Review of a minibinder series against a MarR family regulator

The binder covered a mostly helical surface, rich in leucines and edged with lysines, on a MarR family transcriptional regulator from the Asgard group.

Target sequence: MTRPLNEVMRQLENYTLSWHHWLIVLYLLKVGGSGTAGQILSILKKEGFSSHSIMQVLKRDLVELGEAIDVEGDIENPQDATVVTLTSDPRFQSFLKKHLKSVVASLKTRSSR

Starting binder, 66 residues: SLSEGLLKIRNEIYDAVRGFRNAVLEKGKKNEISKEEYERKIKFADELLEIFKEYLEVIKEIKKQE

Predicted complex (target, then binder):
């Protein structure tokens, strides 16, 4: 079963999913919505997540991102050229905006001390 | 430092939003997306960019306290 979008958003927001999941999302956003698994591995390695820059581990990370992404072809056997696409669902875009606003608000509270 | 870490995170997200916006502009020039999708995505990117002005101001305040 593919993890529903609302569950993925909740897990990203409460940090049940890790920063490297966020890096995958941000990379896909940066490149206009679609990138390859090989490109994602390269970014994870560059950002210091070498233990996550292995295709077998990335497969798990992509499964955990559920409906936030679409994996072209067989998700059980991704390859360097496998295309990964960030969802265009408006709920996800609204979530990103709300989450960023919440982070800024929390930082404002901290900085006013 | 905290301000340096926060700035790095902000720049990564800012670069991602700018990249997304540029990709949508290119698709719009090529008529590869509907007008409605184009307008929605540009509005989304611009709303995020506006929030980043506030984010940067908070980082500057934290740096003053360091």

Binder helix 1 lay against the target's Leu26, Leu29 and Lys30, while helix 2 ran along the target from Gln93 to Ser111. Every structure and binding outcome here was computed, and none was measured. Each step made one or more replacements in the incumbent, the best design up to that point.

1. G19S and F20Y were combined in helix 1, where Gly19 had grazed target Leu29 and Lys30 and Phe20 had rested on Leu29 and Gly32. The result for predicted binding was a large loss relative to the incumbent. No reliable pose emerged, and neither replacement could be blamed alone. Both were dropped.

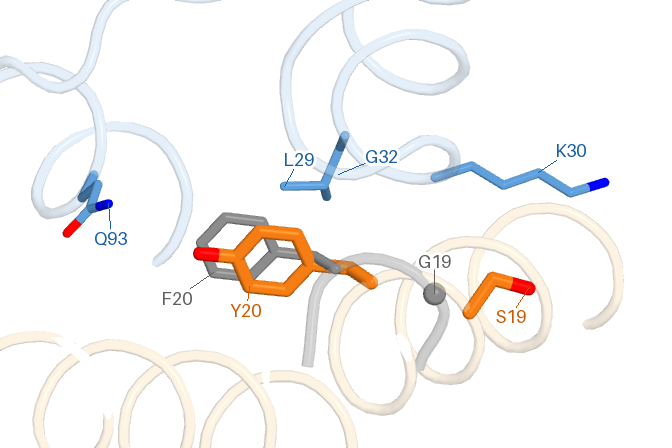
G19S and F20Y near target Leu29, Lys30, Gly32 and Gln93, with old side chains gray, new ones orange and target residues blue. Dashes in these pictures mark polar contacts in a single prediction; the text goes by what most predictions agree on, which may be fewer bonds.

2. E47K reversed the charge of the binder's Glu47, which had formed a salt bridge from helix 2 to target Lys97. Judged against the incumbent, the variant's modelled hold was far looser, and it was set aside. It could not be placed with confidence, plausibly because an attraction had become a repulsion between lysines.

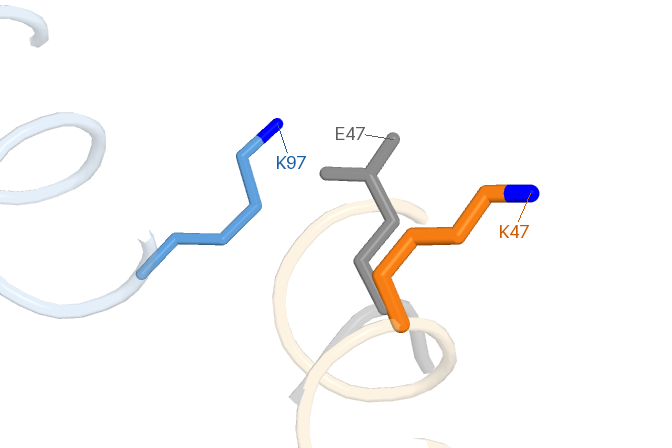
E47K, laid onto the earlier design's pose, beside target Lys97.

3. E12I replaced Glu12 in helix 1, which had sat close to the target's own Glu47. According to the prediction, it made the binder much better at holding the target, and it was carried forward. Ile12 only brushed target Trp19, Leu23, Leu26 and Glu47, so relief of charge repulsion may have mattered more than added hydrophobic contact.

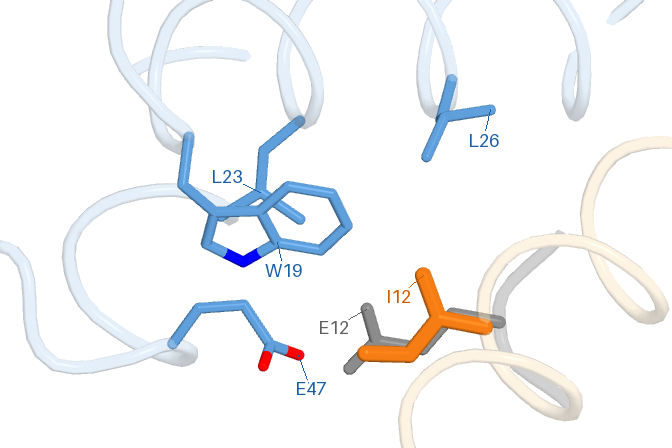
E12I among target Trp19, Leu23, Leu26 and Glu47.

4. E47L put leucine in place of the binder glutamate paired with target Lys97. The incumbent was predicted to remain by far the better binder, and it stood. Leu47 still lay against that lysine but made no salt bridge, and binder Ile62 lost touch with target Ser111. Together with step 2, this suggested that the negative charge was what counted here.

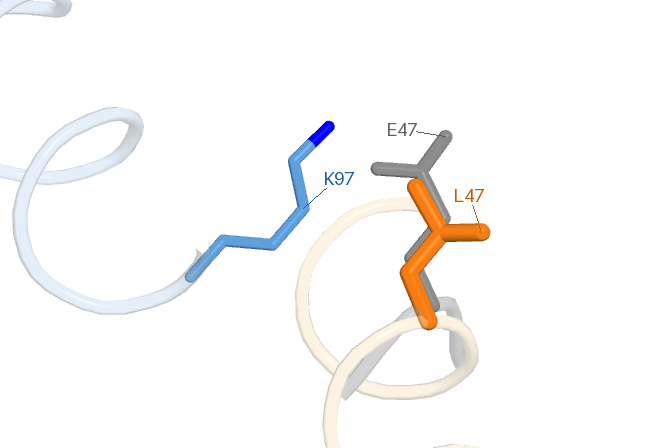
E47L beside target Lys97.

5. A16K lengthened Ala16, a helix 1 residue tucked against target Leu26 and Lys30. The sequence containing it was computed to bind far more loosely and was discarded. No dependable pose was found. A long, positive side chain probably crowded the site and repelled the target's Lys30.

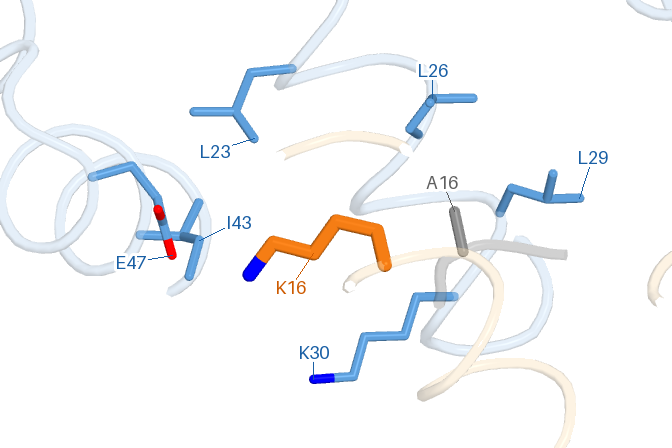
A16K with target Leu23, Leu26, Leu29 and Lys30.

6. F44W enlarged Phe44 in helix 2, which had touched target Gln93 and Leu96. Predicted binding showed a gain, and the variant became the incumbent. Trp44 kept both partners, reached target Leu29 and hydrogen-bonded to the Gln93 backbone. The broader ring and its NH donor apparently outweighed the packing lost by binder Glu47 and Ile62 against target Lys97 and Ser111.

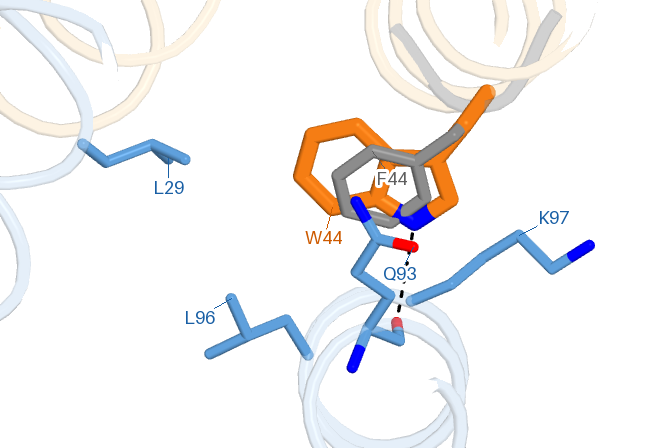
F44W with target Leu29, Gln93, Leu96 and Lys97.

7. I9V and G19Q altered helix 1, where Ile9 had leaned on target Trp19 and Gly19 had skimmed Leu29 and Lys30. Against the incumbent, the expected hold was much looser, and neither was kept. The pose was uncertain. As in step 1, there may have been little room at position 19, but that replacement was never tested alone.

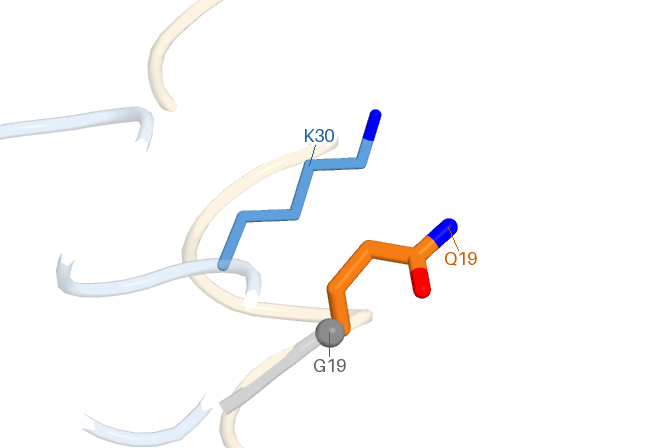
G19Q beside target Lys30.

8. F20K removed the ring of Phe20, which had covered target Leu29 and Gly32 while its backbone hydrogen-bonded to that of Lys30. The prediction made this binder far worse at holding the target, so phenylalanine stayed. No trustworthy pose resulted. Flexible, charged lysine was presumably a poor cover for that nonpolar patch.

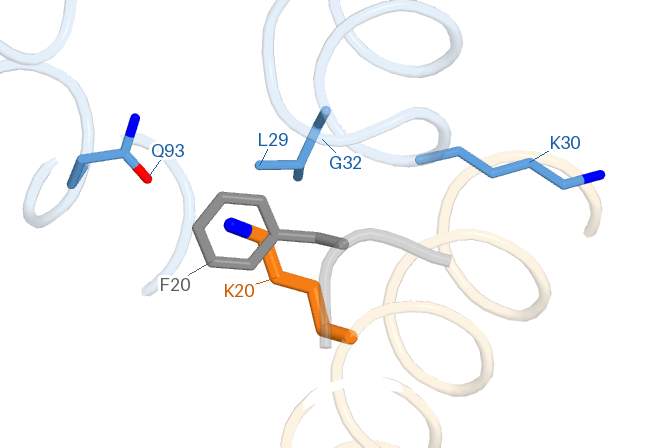
F20K with target Leu29, Lys30, Gly32 and Gln93.

9. L2Q made the start of helix 1 more polar, where Leu2 had lain against target Arg110. The incumbent was roughly matched as a predicted binder and was retained. Gln2 found no lasting partner, and binder Gln65 stopped packing against target Ser111, so both contacts seemed to contribute little.

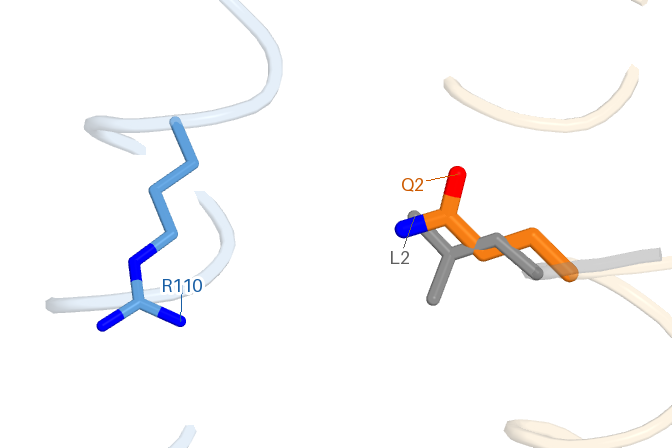
L2Q beside target Arg110.

10. A23S added a hydroxyl to Ala23 in helix 1, which had only just reached target Val31 and Gly32. The sequence bound with about unchanged tightness in the model and was not adopted. Ser23 grazed Gly32 alone, and binder Gln65 again lost its packing with target Ser111. The position was probably too peripheral for so small a change to matter.

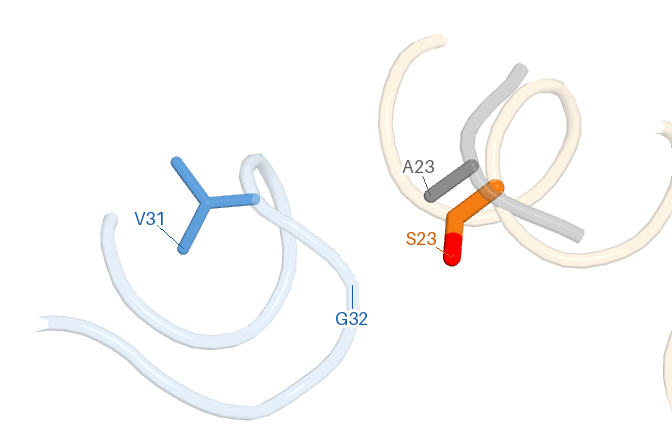
A23S near target Val31 and Gly32.

11. A16I and F20Y added bulk where Ala16 had met target Leu26, Leu29 and Lys30, and Phe20 had met Leu29, Gly32 and the Lys30 backbone. The computed result was a heavy loss of binding, and the incumbent stood. No pose was convincing. Crowding at position 16 would agree with step 5, but F20Y had also featured in step 1, so the cause remained open.

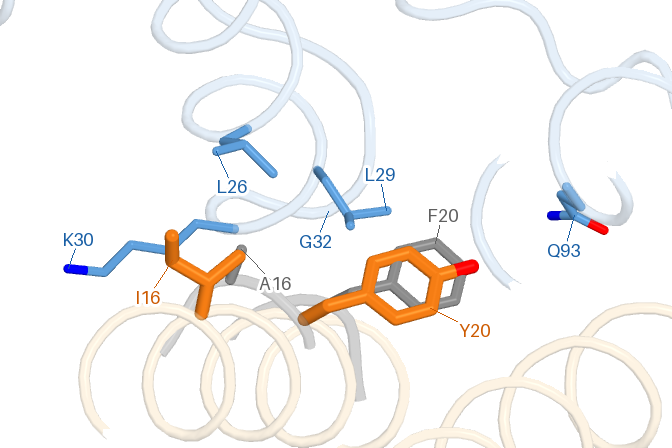
A16I and F20Y with target Leu26, Leu29, Lys30 and Gly32.

12. F20W set a larger ring where Phe20 had contacted target Leu29 and Gly32. The predicted hold was neither clearly firmer nor looser, and phenylalanine remained. Trp20 kept those contacts, although the backbone hydrogen bond to target Lys30 disappeared, as did binder Gln65's packing with target Ser111. The site appeared to accept a bigger aromatic without rewarding it.

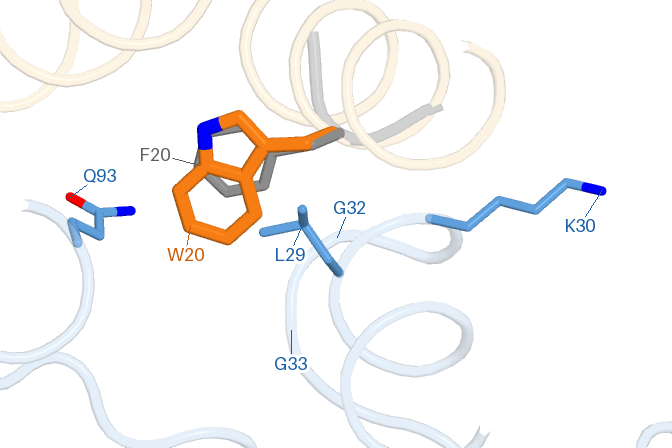
F20W with target Leu29, Lys30, Gly32 and Gly33.

13. I51D and E54V changed helix 2, where Ile51 had rested on target Leu100 and Lys101, and Glu54 had touched Val104 and formed a salt bridge with Lys108. According to the prediction, they made the binder worse at holding the target, and both were rejected. Asp51 paired with Lys101 and touched Val104 but left Leu100, while Val54 merely lay against Lys108. Several other contacts shifted, with binder Tyr55 also leaving Leu100. The new salt bridge apparently did not repay the combined losses.

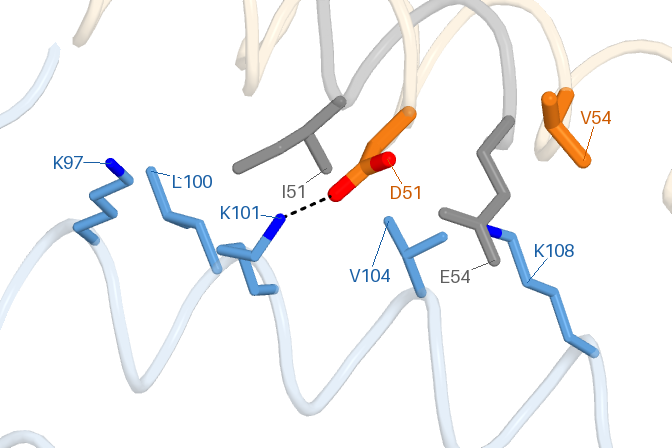
I51D and E54V with target Leu100, Lys101, Val104 and Lys108.

14. L6T shortened Leu6 in helix 1, which had nestled against target Leu107. The incumbent was expected to be much the better binder and was kept. Thr6 still touched Leu107, but contacts rearranged elsewhere, and binder Ile13 and Ile51 lost target Leu26 and Leu100, respectively. Threonine, more polar and less suited to a helix, may have changed how the binder sat.

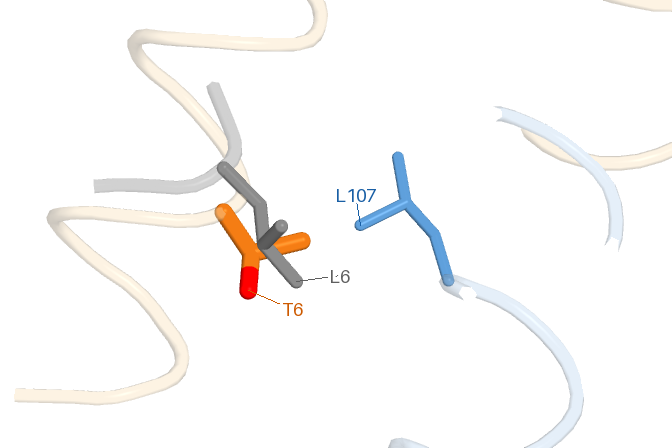
L6T beside target Leu107.

15. I51Y put an aromatic ring where Ile51 had met target Leu100 and Lys101. The sequence was modelled as binding more loosely and went no further. Tyr51 contacted Lys101 and hydrogen-bonded to its backbone but gave up Leu100, and binder Trp44 shifted its packing from target Gln93 and Leu96 to Lys97. As in step 13, a new polar bond seemed a poor trade for isoleucine's fit.

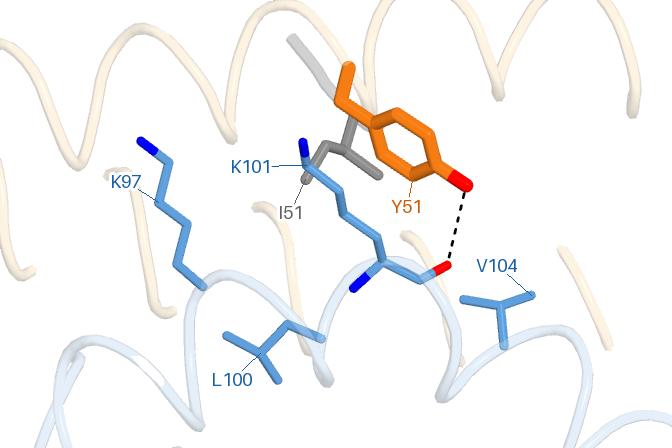
I51Y with target Lys97, Leu100, Lys101 and Val104.

16. K41N and Y55F were paired in helix 2, where Lys41 had lacked a steady partner and Tyr55 had covered target Leu100, Val104 and Leu107. The result was a gain in predicted binding, and both entered the incumbent. Asn41 hydrogen-bonded to target Gln93, while Phe55 kept the same hydrophobic partners without a hydroxyl to accommodate. Either or both could have been responsible.

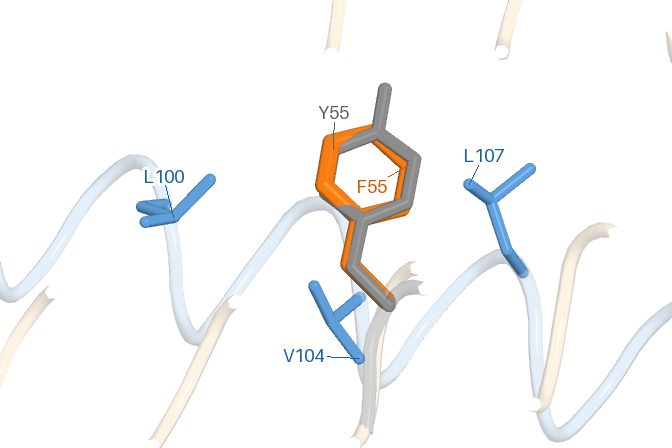
Y55F with target Leu100, Val104 and Leu107.

17. W44S and E54D shrank Trp44, which had engaged target Leu29, Gln93 and Leu96, and Glu54, which had engaged Val104 and Lys108. Judged against the incumbent, the computed hold was far looser, and the pair was dropped. Asp54 kept the Lys108 salt bridge but lost Val104. Ser44 made no stable contact, and binder Arg40 and Asn41 lost their hydrogen bonds to target Gln93. Removal of the ring was a plausible cause, though not isolated here.

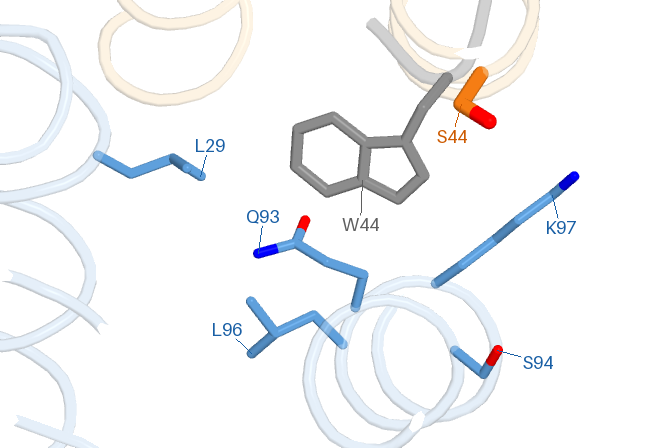
W44S with target Leu29, Gln93, Leu96 and Lys97.

18. W44A alone removed the ring that had spanned target Leu29, Gln93 and Leu96. It was predicted to make the binder much worse at holding the target, so tryptophan stayed. Ala44 scarcely reached Gln93, and binder Arg40 lost its hydrogen bond to that residue. Losing the ring thus appeared sufficient to explain step 17.

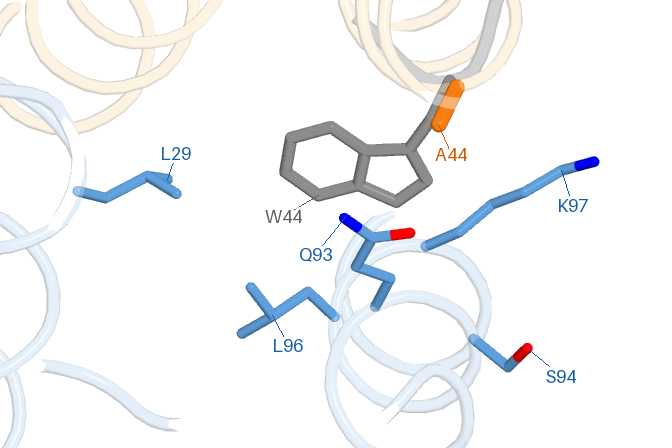
W44A with target Leu29, Gln93, Leu96 and Lys97.

The best design of the series carried E12I, K41N, F44W and Y55F. It ranked far above the start in predicted binding, with a confidently modelled interface.

Its sequence: SLSEGLLKIRNIIYDAVRGFRNAVLEKGKKNEISKEEYERNIKWADELLEIFKEFLEVIKEIKKQE

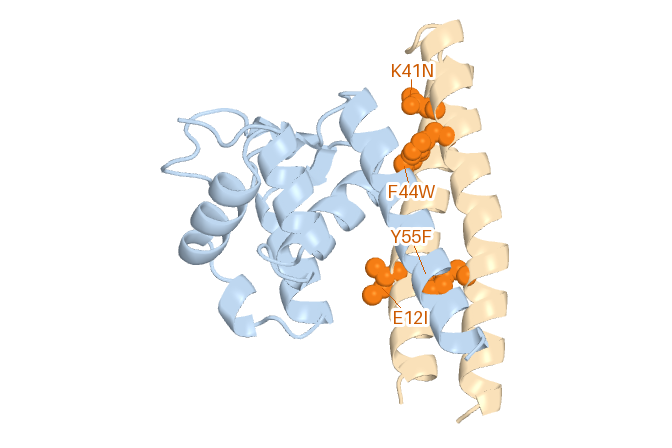
The whole final complex, with the target pale blue, the binder pale orange and side chains that differ from the start as orange spheres.

The predictions favored a hydrophobic binder face with polar partners at its edges. On helix 1, that meant isoleucine at 12 by target Trp19 and Leu23, leucine at 6 against Leu107, small alanine at 16 against Leu26, and phenylalanine or tryptophan at 20 over Leu29. On helix 2, it meant tryptophan at 44 spanning target Leu29, Gln93 and Leu96, glutamate at 47 for Lys97, and isoleucine at 51 on Leu100. Support for binder Gly19, Asn41, Glu54 and Phe55 came only from paired replacements, while positions 2 and 23 tolerated polar ones. The predictions disfavored an acid facing the target's Glu47, lysine at binder positions 16, 20 or 47, threonine at 6, tyrosine at 51 and a small side chain at 44.